Designing an antibody Fv against a biotin/lipoyl-containing protein

The surface this antibody covers is a patch of strands and loops on a biotin/lipoyl-containing protein from Bacilli. The strands mix hydrophobic side chains with acidic ones, while the loops add basic residues, hydroxyl groups and another aspartate.

The target, possibly one domain of the full protein: TFKTRLKAEPTNREQIGATMSGSVLDVLVKKGDNVKKGDTLMITEAMKMETAIEARFDGEVAHVYVSSVDTISSFDLLIEVTEK

The starting antibody: VH: QVQLVESGGGVVRPGRSLRLSCAASGFTLSSYNMNWVRQAPGKGLEWVAYIYAFLGVTYYRDSVKGRFTISRDDSKNTLYLQMNSLRTEDTAVYYCARRLEDDEDGGYSGNAMDVWGLGTTVTVSS VL: DIVMTQSPLSLSVTPGEPASISCRSSQSLLNTDGNNLLDWYLQKPGHSPQLLIYLASNRFSGVPDRFSGSGSGTEYTLKISRVEAEDVGVYYCMQTDRKPRTFGQGTKLEIK

Folding the sequences together gives this model.
Amino acid sequence: TFKTRLKAEPTNREQIGATMSGSVLDVLVKKGDNVKKGDTLMITEAMKMETAIEARFDGEVAHVYVSSVDTISSFDLLIEVTEK
Amino acid sequence: QVQLVESGGGVVRPGRSLRLSCAASGFTLSSYNMNWVRQAPGKGLEWVAYIYAFLGVTYYRDSVKGRFTISRDDSKNTLYLQMNSLRTEDTAVYYCARRLEDDEDGGYSGNAMDVWGLGTTVTVSS
Amino acid sequence: DIVMTQSPLSLSVTPGEPASISCRSSQSLLNTDGNNLLDWYLQKPGHSPQLLIYLASNRFSGVPDRFSGSGSGTEYTLKISRVEAEDVGVYYCMQTDRKPRTFGQGTKLEIK
Repeated sequence: TFKTRLKAEPTNREQIGATMSGSVLDVLVKKGDNVKKGDTLMITEAMKMETAIEARFDGEVAHVYVSSVDTISSFDLLIEVTEK
Repeated sequence: QVQLVESGGGVVRPGRSLRLSCAASGFTLSSYNMNWVRQAPGKGLEWVAYIYAFLGVTYYRDSVKGRFTISRDDSKNTLYLQMNSLRTEDTAVYYCARRLEDDEDGGYSGNAMDVWGLGTTVTVSS
Repeated sequence: DIVMTQSPLSLSVTPGEPASISCRSSQSLLNTDGNNLLDWYLQKPGHSPQLLIYLASNRFSGVPDRFSGSGSGTEYTLKISRVEAEDVGVYYCMQTDRKPRTFGQGTKLEIK
């Protein structure tokens, strides 16, 4: 099914977008979780190569926009973390 | 022919360690996400641990976190489960299992396990 | 953790008759693309589990077409249209939407 997703705003440091088209393998956090800089938030895959999506700073997960097995495109908004 | 064969099980006392091996043949182990799943005598299946293919990131169920470590040796095409501080409740048959190969259309086929090992028995008793 | 509840826990079927096994999850397993992250396995006596159905309704390669899966969200069903002697064993559903991944308790299928 073709699906249009929100895109991450490039200048909003609290939004994390997809780097390329692919699939979500797993989401490892949920809304309300506290995270530390460098924590893996989810794993994505493109062309058999996995990418770990990591927290850019200490914070709290504000929203998760995707789930496991979802298809994603470049710059799709994946997750939002409120900086603490 | 695609095959997984576990070894390294045995009878040990609580507090001891064992290392399980899962030898893969017919495919490159490091190209697949891999699982460990266990089954206590007369009980159902319980997922234990996971390792991602490319990045090697690991994940564990809470009851074994800090005690069990999943790893692999790509040169031997072998997956490992190091089990430390064993408890009687860890008694089970342990299986390694491979994540389902993607569709030939290139679609991601989810996280089901299509190839399972034969199992190796771990008994933890006083 | 997502709790997977199977019913019945035991089933005795006359050869040639249909069988139906239910699996309910404590949370929806439906992802945003519309896929249900629920799989079915059969463990025959003395053997390792084998995959039957993935993503709720897709039959794995080599699985006879008398097996079918359906359902969405929190409720899923495995059906066997005509039970054969080789179908004896314990059937498990398993969710892979969240870690830890969790199985149902199992449904033992026997021949009358």

Numbering runs sequentially along each chain. None of these antibodies has been made or tested, so structures and binding outcomes alike are computed. Each mutant is built on the best design so far, the working design, and compared with it.

Problem. Assume heavy-chain F54R/light-chain T32S is introduced. Is binding predicted to drop?

Solution. Yes, it is predicted to drop sharply. Heavy-chain Phe54, in CDR-H2, rests against target Met49 and Glu50, while light-chain Thr32, in CDR-L1, hydrogen-bonds to target Lys3, Arg5 and Asp70. The mutant cannot be placed reliably on the target, and we cannot assign the loss to either swap alone.

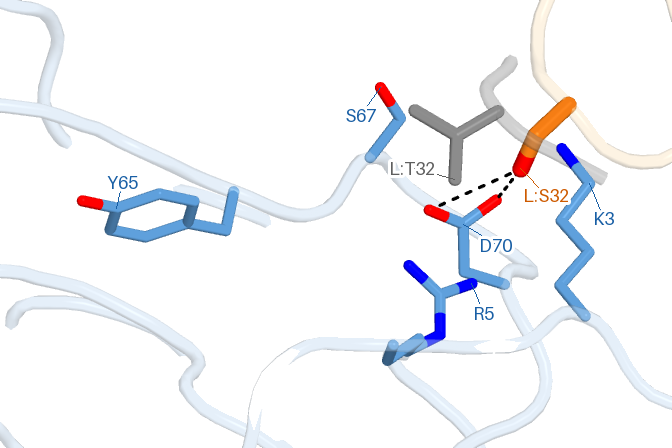
Light-chain T32S, with the old side chain gray, the new one orange, and target residues including Lys3, Arg5 and Asp70 blue. Throughout, dashed lines are the polar contacts of just the one model drawn; the text follows the consensus of the predictions, so the two can differ.

Problem. Can you tell whether light-chain D33N damages the interface?

Solution. Yes, predicted binding suffers badly. This CDR-L1 aspartate forms a salt bridge with target Arg5 and hydrogen-bonds to the backbone of target Thr71, though it also sits near the like charge of target Asp70. With neutral asparagine, no dependable complex emerges. The attraction may be worth more than the repulsion costs.

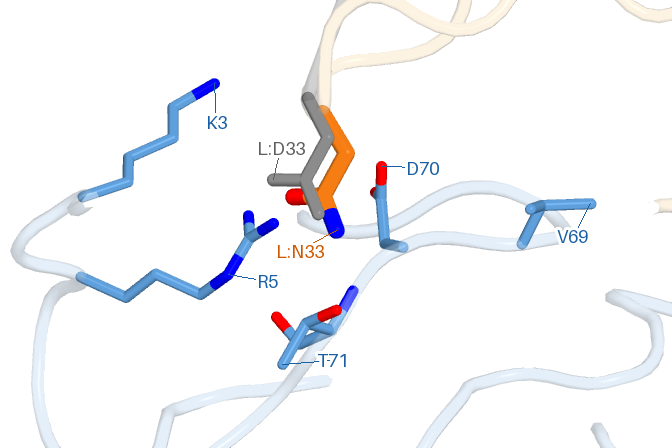
Light-chain D33N, laid onto the earlier pose, beside target Arg5, Asp70 and Thr71.

Problem. What is heavy-chain L55H likely to do to binding?

Solution. It is expected to diminish it greatly. This CDR-H2 leucine lies against target Glu50, Thr51 and Ala52, and its backbone bonds to that glutamate. A rigid, polar ring may fit this strand poorly, but the mutant's placement is too uncertain to show it.

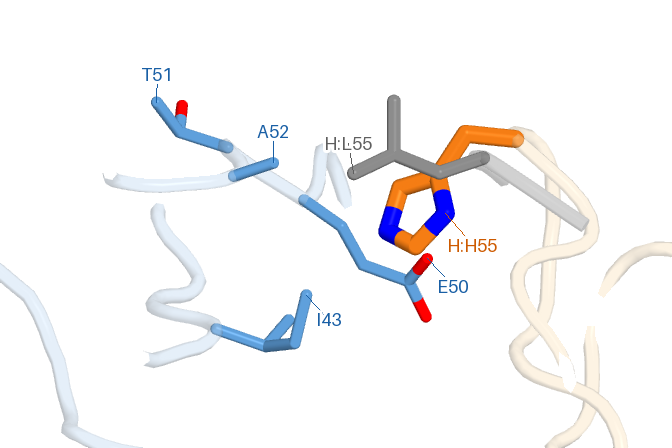
Heavy-chain L55H, laid onto the earlier pose, beside target Glu50, Thr51 and Ala52.

Problem. Which direction does binding move with heavy-chain Y108M?

Solution. Upward, by prediction, and this mutant becomes the working design. At this CDR-H3 position, tyrosine and methionine both touch target Ser23, Leu25 and Val69. Elsewhere, the backbone of light-chain Asp97 gains a hydrogen bond to target Ser68. A flexible hydrophobic chain may settle onto this largely nonpolar patch more easily than a ring.

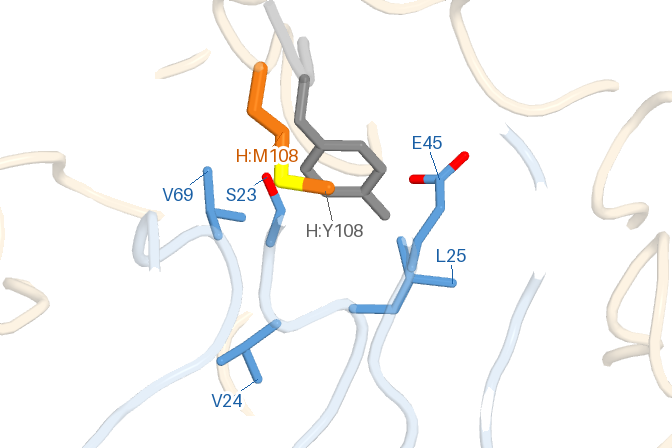
Heavy-chain Y108M beside target Ser23, Leu25 and Val69.

Problem. Is the heavy-chain A53Y/light-chain D33T mutant a stronger binder than the working design?

Solution. No, it is modelled as weaker. In CDR-H2, the alanine's backbone bond to target Glu50 gives way to a tyrosine that leans on that residue and hydrogen-bonds to target Glu45 and the Lys48 backbone. The threonine bonds to target Asp70 but gives up the links to target Arg5 and Thr71. Light-chain Asp97 also loses its new bond. The losses seem to outweigh the gains, though each swap's share is unknown.

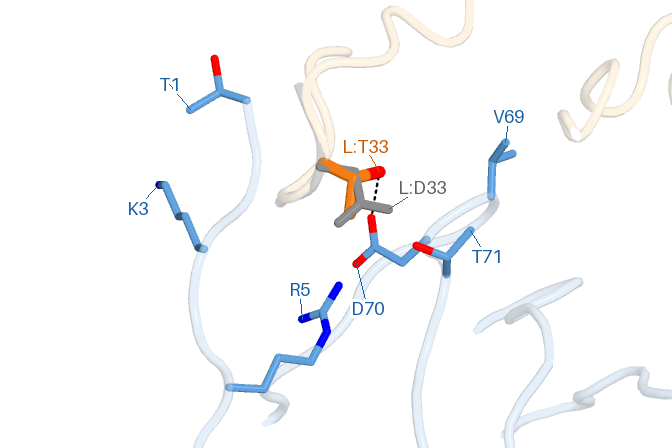
Light-chain D33T beside target Arg5, Asp70 and Thr71.

Problem. Assume light-chain D33N is introduced now, with heavy-chain Met108 in place. Is binding predicted to drop?

Solution. Yes, the predicted drop is again large, with no trustworthy bound arrangement. Asparagine cannot make the salt bridge to target Arg5, which probably matters. Yet the threonine mutant also lacks that bridge and falls less far, albeit with a second swap, so charge may not be the whole explanation.

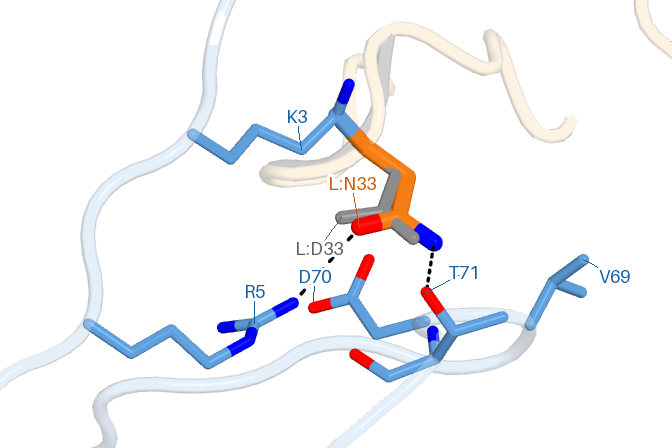
Light-chain D33N beside target Lys3, Arg5 and Asp70.

Problem. Would you say heavy-chain Y52H damages the interface?

Solution. Yes, binding is expected to suffer. Histidine keeps this CDR-H2 tyrosine's hydrogen bond to target Asp26 and its contact with target Ile43, but no longer reaches target Leu25 or Glu50. Heavy-chain Ala53 and Phe54 lose their backbone bonds to target Glu50, and the phenylalanine leaves target Met49. New contacts, from heavy-chain Val57 to target Ile43 and light-chain Lys99 to target Val27, apparently do not compensate. The larger ring may help seat the whole loop.

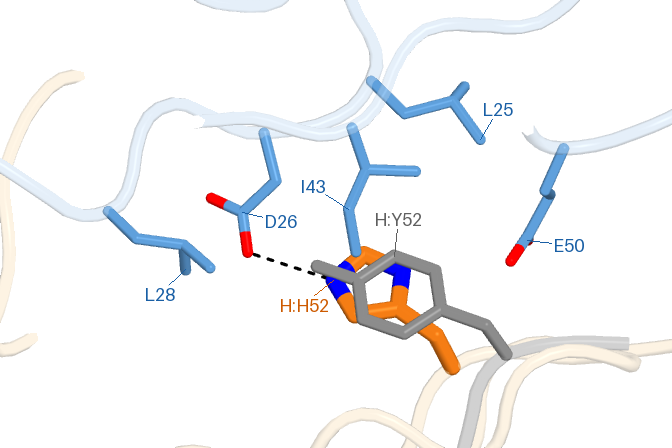
Heavy-chain Y52H beside target Leu25, Asp26, Ile43 and Glu50.

Problem. What is heavy-chain M108T likely to do to binding?

Solution. It is predicted to weaken it severely. Threonine is short and branched, and probably cannot span target Ser23, Leu25 and Val69 as methionine does. Its own contacts are unknown because the modelled complex is unreliable.

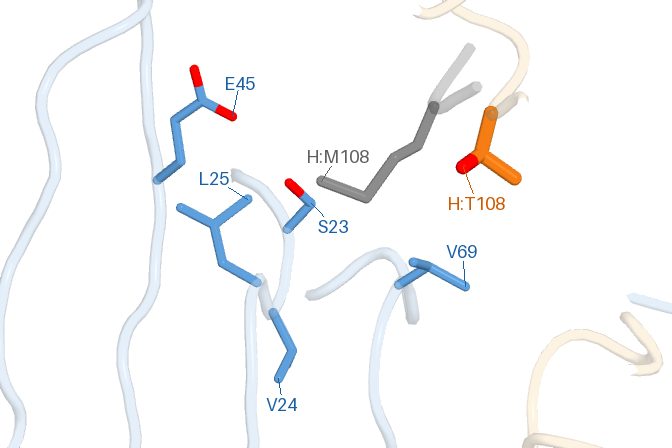
Heavy-chain M108T beside target Ser23, Leu25 and Val69.

Problem. Which way does binding move with heavy-chain M108S?

Solution. Downward, in the prediction. Serine only grazes target Val69 and leaves target Ser23 and Leu25, suggesting that lost packing is the cost. The contacts do not explain why it fares less badly than threonine.

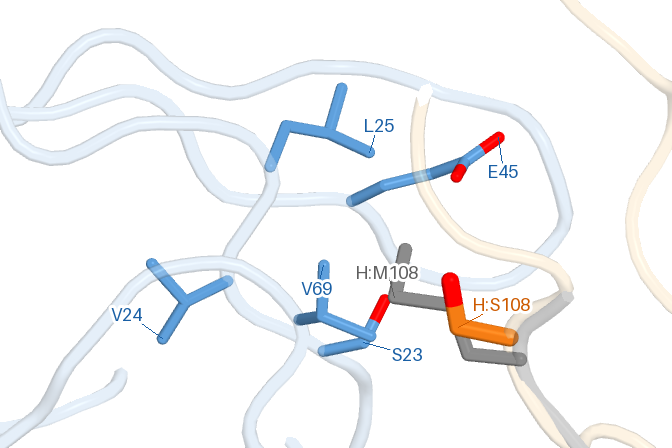
Heavy-chain M108S beside target Ser23, Leu25 and Val69.

Problem. Does the heavy-chain M108H mutant bind more strongly than the working design?

Solution. No, its computed binding is weaker. Histidine still touches target Val69 and adds a hydrogen bond to target Thr71, but loses target Ser23 and Leu25. Covering the patch appears to matter more than adding a polar bond beside it.

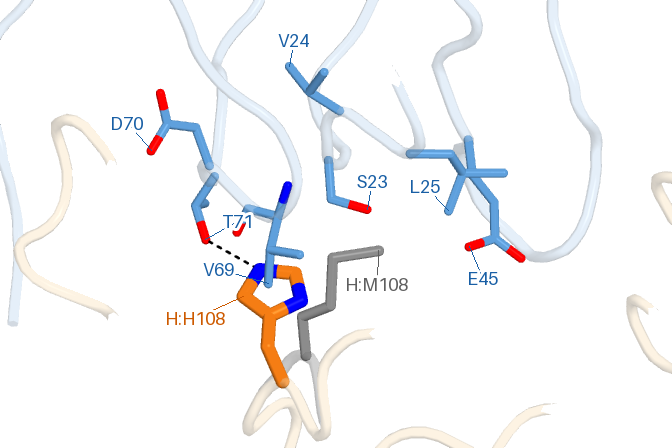
Heavy-chain M108H beside target Ser23, Leu25, Val69 and Thr71.

Problem. Suppose heavy-chain F54N is introduced. Is binding predicted to fall?

Solution. Yes, it is predicted to fall. Asparagine keeps the backbone bond to target Glu50 and adds a hydrogen bond to the backbone of target Lys48. However, the ring's packing against target Met49 and Glu50 disappears, as does the contact of heavy-chain Tyr52 with that glutamate. A small amide seems a poor substitute for a broad nonpolar face.

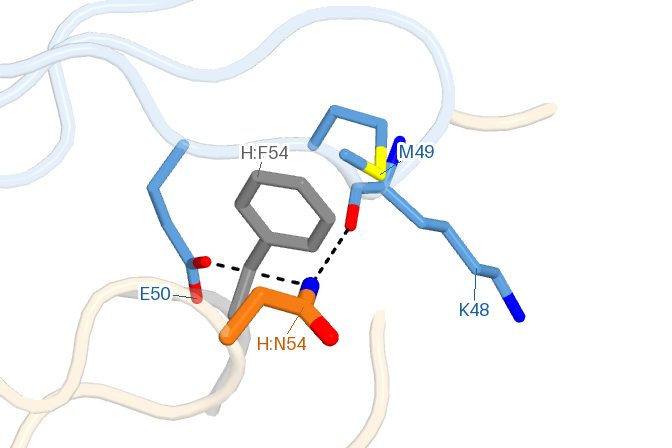
Heavy-chain F54N beside target Lys48, Met49 and Glu50.

Problem. Can you tell whether light-chain N31F harms the interface?

Solution. Yes, modelled binding suffers greatly. This CDR-L1 asparagine hydrogen-bonds to target Asp70 and the backbone of target Ser68. A phenylalanine side chain can make neither bond and may crowd the loop, although there is no credible pose in which to check.

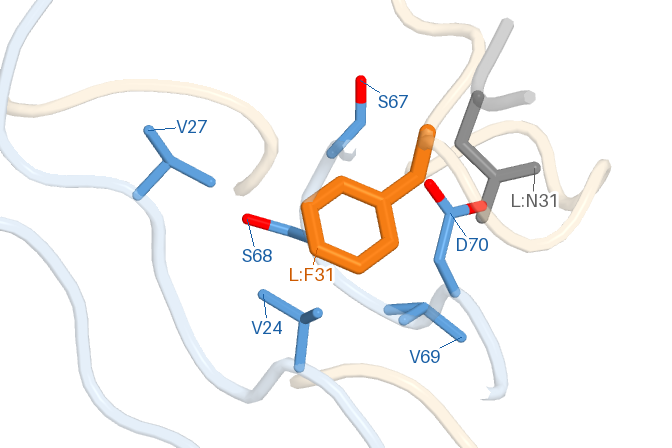
Light-chain N31F, laid onto the earlier pose, beside target Ser68, Val69 and Asp70.

Problem. What is heavy-chain Y50L/light-chain N31W likely to do to binding?

Solution. It is expected to reduce it steeply. Heavy-chain Tyr50, in CDR-H2, only brushes target Asp26, whereas the well-bonded light-chain Asn31 again gives way to a bulky ring. That makes tryptophan a suspect, but the swaps are not separated and the mutant's position on the target is unresolved.

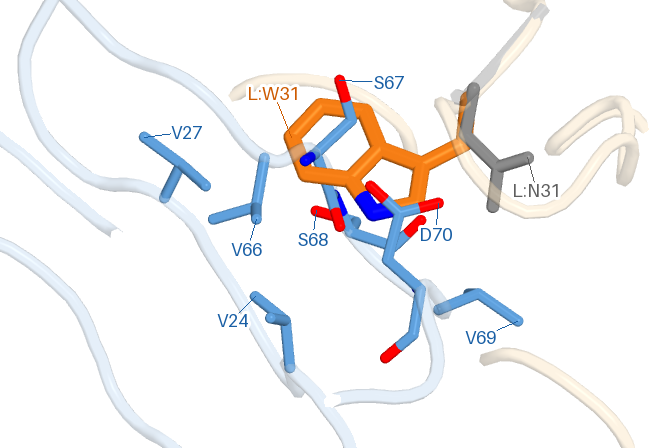
Light-chain N31W, laid onto the earlier pose, beside target Ser68, Val69 and Asp70.

Problem. Which direction does binding move with heavy-chain N111H?

Solution. Predicted binding moves upward, and the swap joins the working design. Histidine preserves this CDR-H3 asparagine's hydrogen bond to the backbone of target Leu25, while also resting against that leucine and bonding to target Asp26. The polar ring plausibly helps by adding contact surface without sacrificing the original bond.

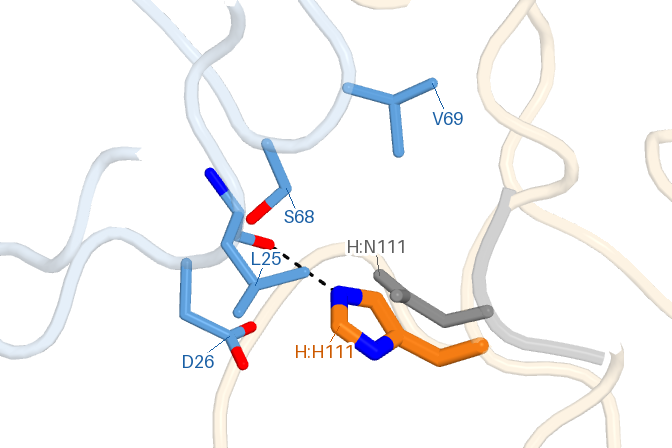
Heavy-chain N111H beside target Leu25 and Asp26.

Problem. Is the heavy-chain V57L/light-chain K99L mutant a stronger binder than the working design?

Solution. Yes, it is predicted to be stronger, and both swaps are kept. In CDR-H2, leucine touches target Ile43 as valine does. In CDR-L3, the lysine's salt bridge with target Asp26 becomes a packing contact. Elsewhere, heavy-chain Glu101 gains a salt bridge with target Lys48, heavy-chain Tyr59 regains its starting contact with target Leu28, and light-chain Asn31 adds a bond to the backbone of target Val69. The benefit may come from this wider settling, and neither swap can be credited alone.

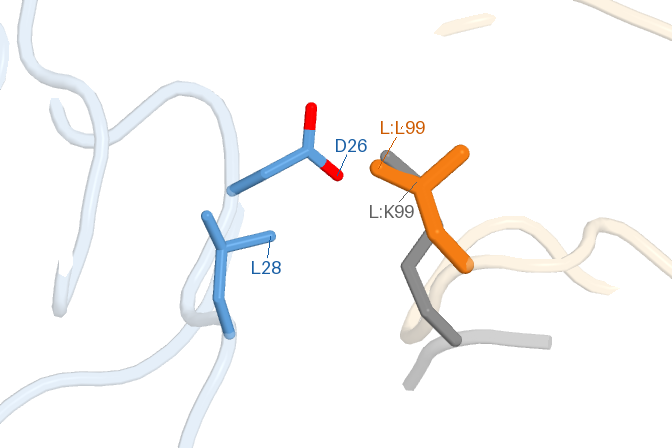
Light-chain K99L beside target Asp26 and Leu28.

The best design overall carries heavy-chain V57L/Y108M/N111H and light-chain K99L. It is predicted to bind far better than the start, and its interface is modelled with confidence.

Its sequence: VH: QVQLVESGGGVVRPGRSLRLSCAASGFTLSSYNMNWVRQAPGKGLEWVAYIYAFLGLTYYRDSVKGRFTISRDDSKNTLYLQMNSLRTEDTAVYYCARRLEDDEDGGMSGHAMDVWGLGTTVTVSS VL: DIVMTQSPLSLSVTPGEPASISCRSSQSLLNTDGNNLLDWYLQKPGHSPQLLIYLASNRFSGVPDRFSGSGSGTEYTLKISRVEAEDVGVYYCMQTDRLPRTFGQGTKLEIK

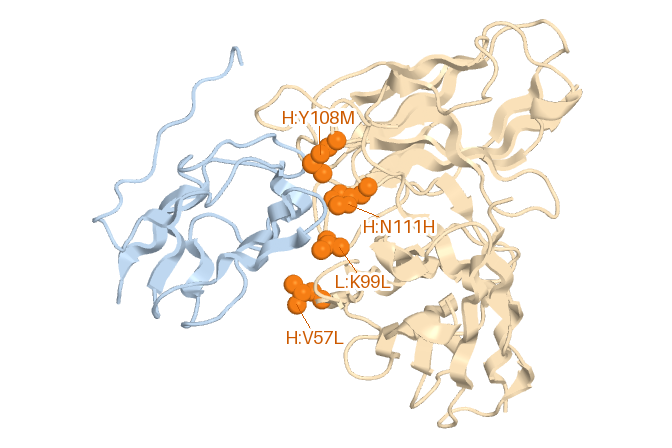
The whole final complex, with the target pale blue, the binder pale orange, and side chains that differ from the start as orange spheres.

So what does this target want? Along the strand around target Glu50, the predictions favor large aromatic or hydrophobic side chains, namely heavy-chain Tyr52, Phe54 and Leu55, with the loop's backbone hydrogen bonds intact. Near target Ser23 and Val69, they favor a long, flexible methionine at heavy-chain position 108. Beside target Leu25, they favor heavy-chain His111, which both packs and bonds there, although its bond to target Asp26 is absent from the final model.

Around target Asp70, the favored surface is polar: light-chain Asn31, Thr32 and Asp33, the last paired with target Arg5. Leucines at heavy-chain position 57 and light-chain position 99 are favored as a pair, with light-chain Arg101 still supplying a salt bridge to target Asp26.

The predictions argue against bulky rings at light-chain position 31, removing the charge at light-chain position 33, and replacing the packing side chains at heavy-chain positions 52, 54, 55 and 108 with histidine or small polar residues, even when a new hydrogen bond comes in exchange.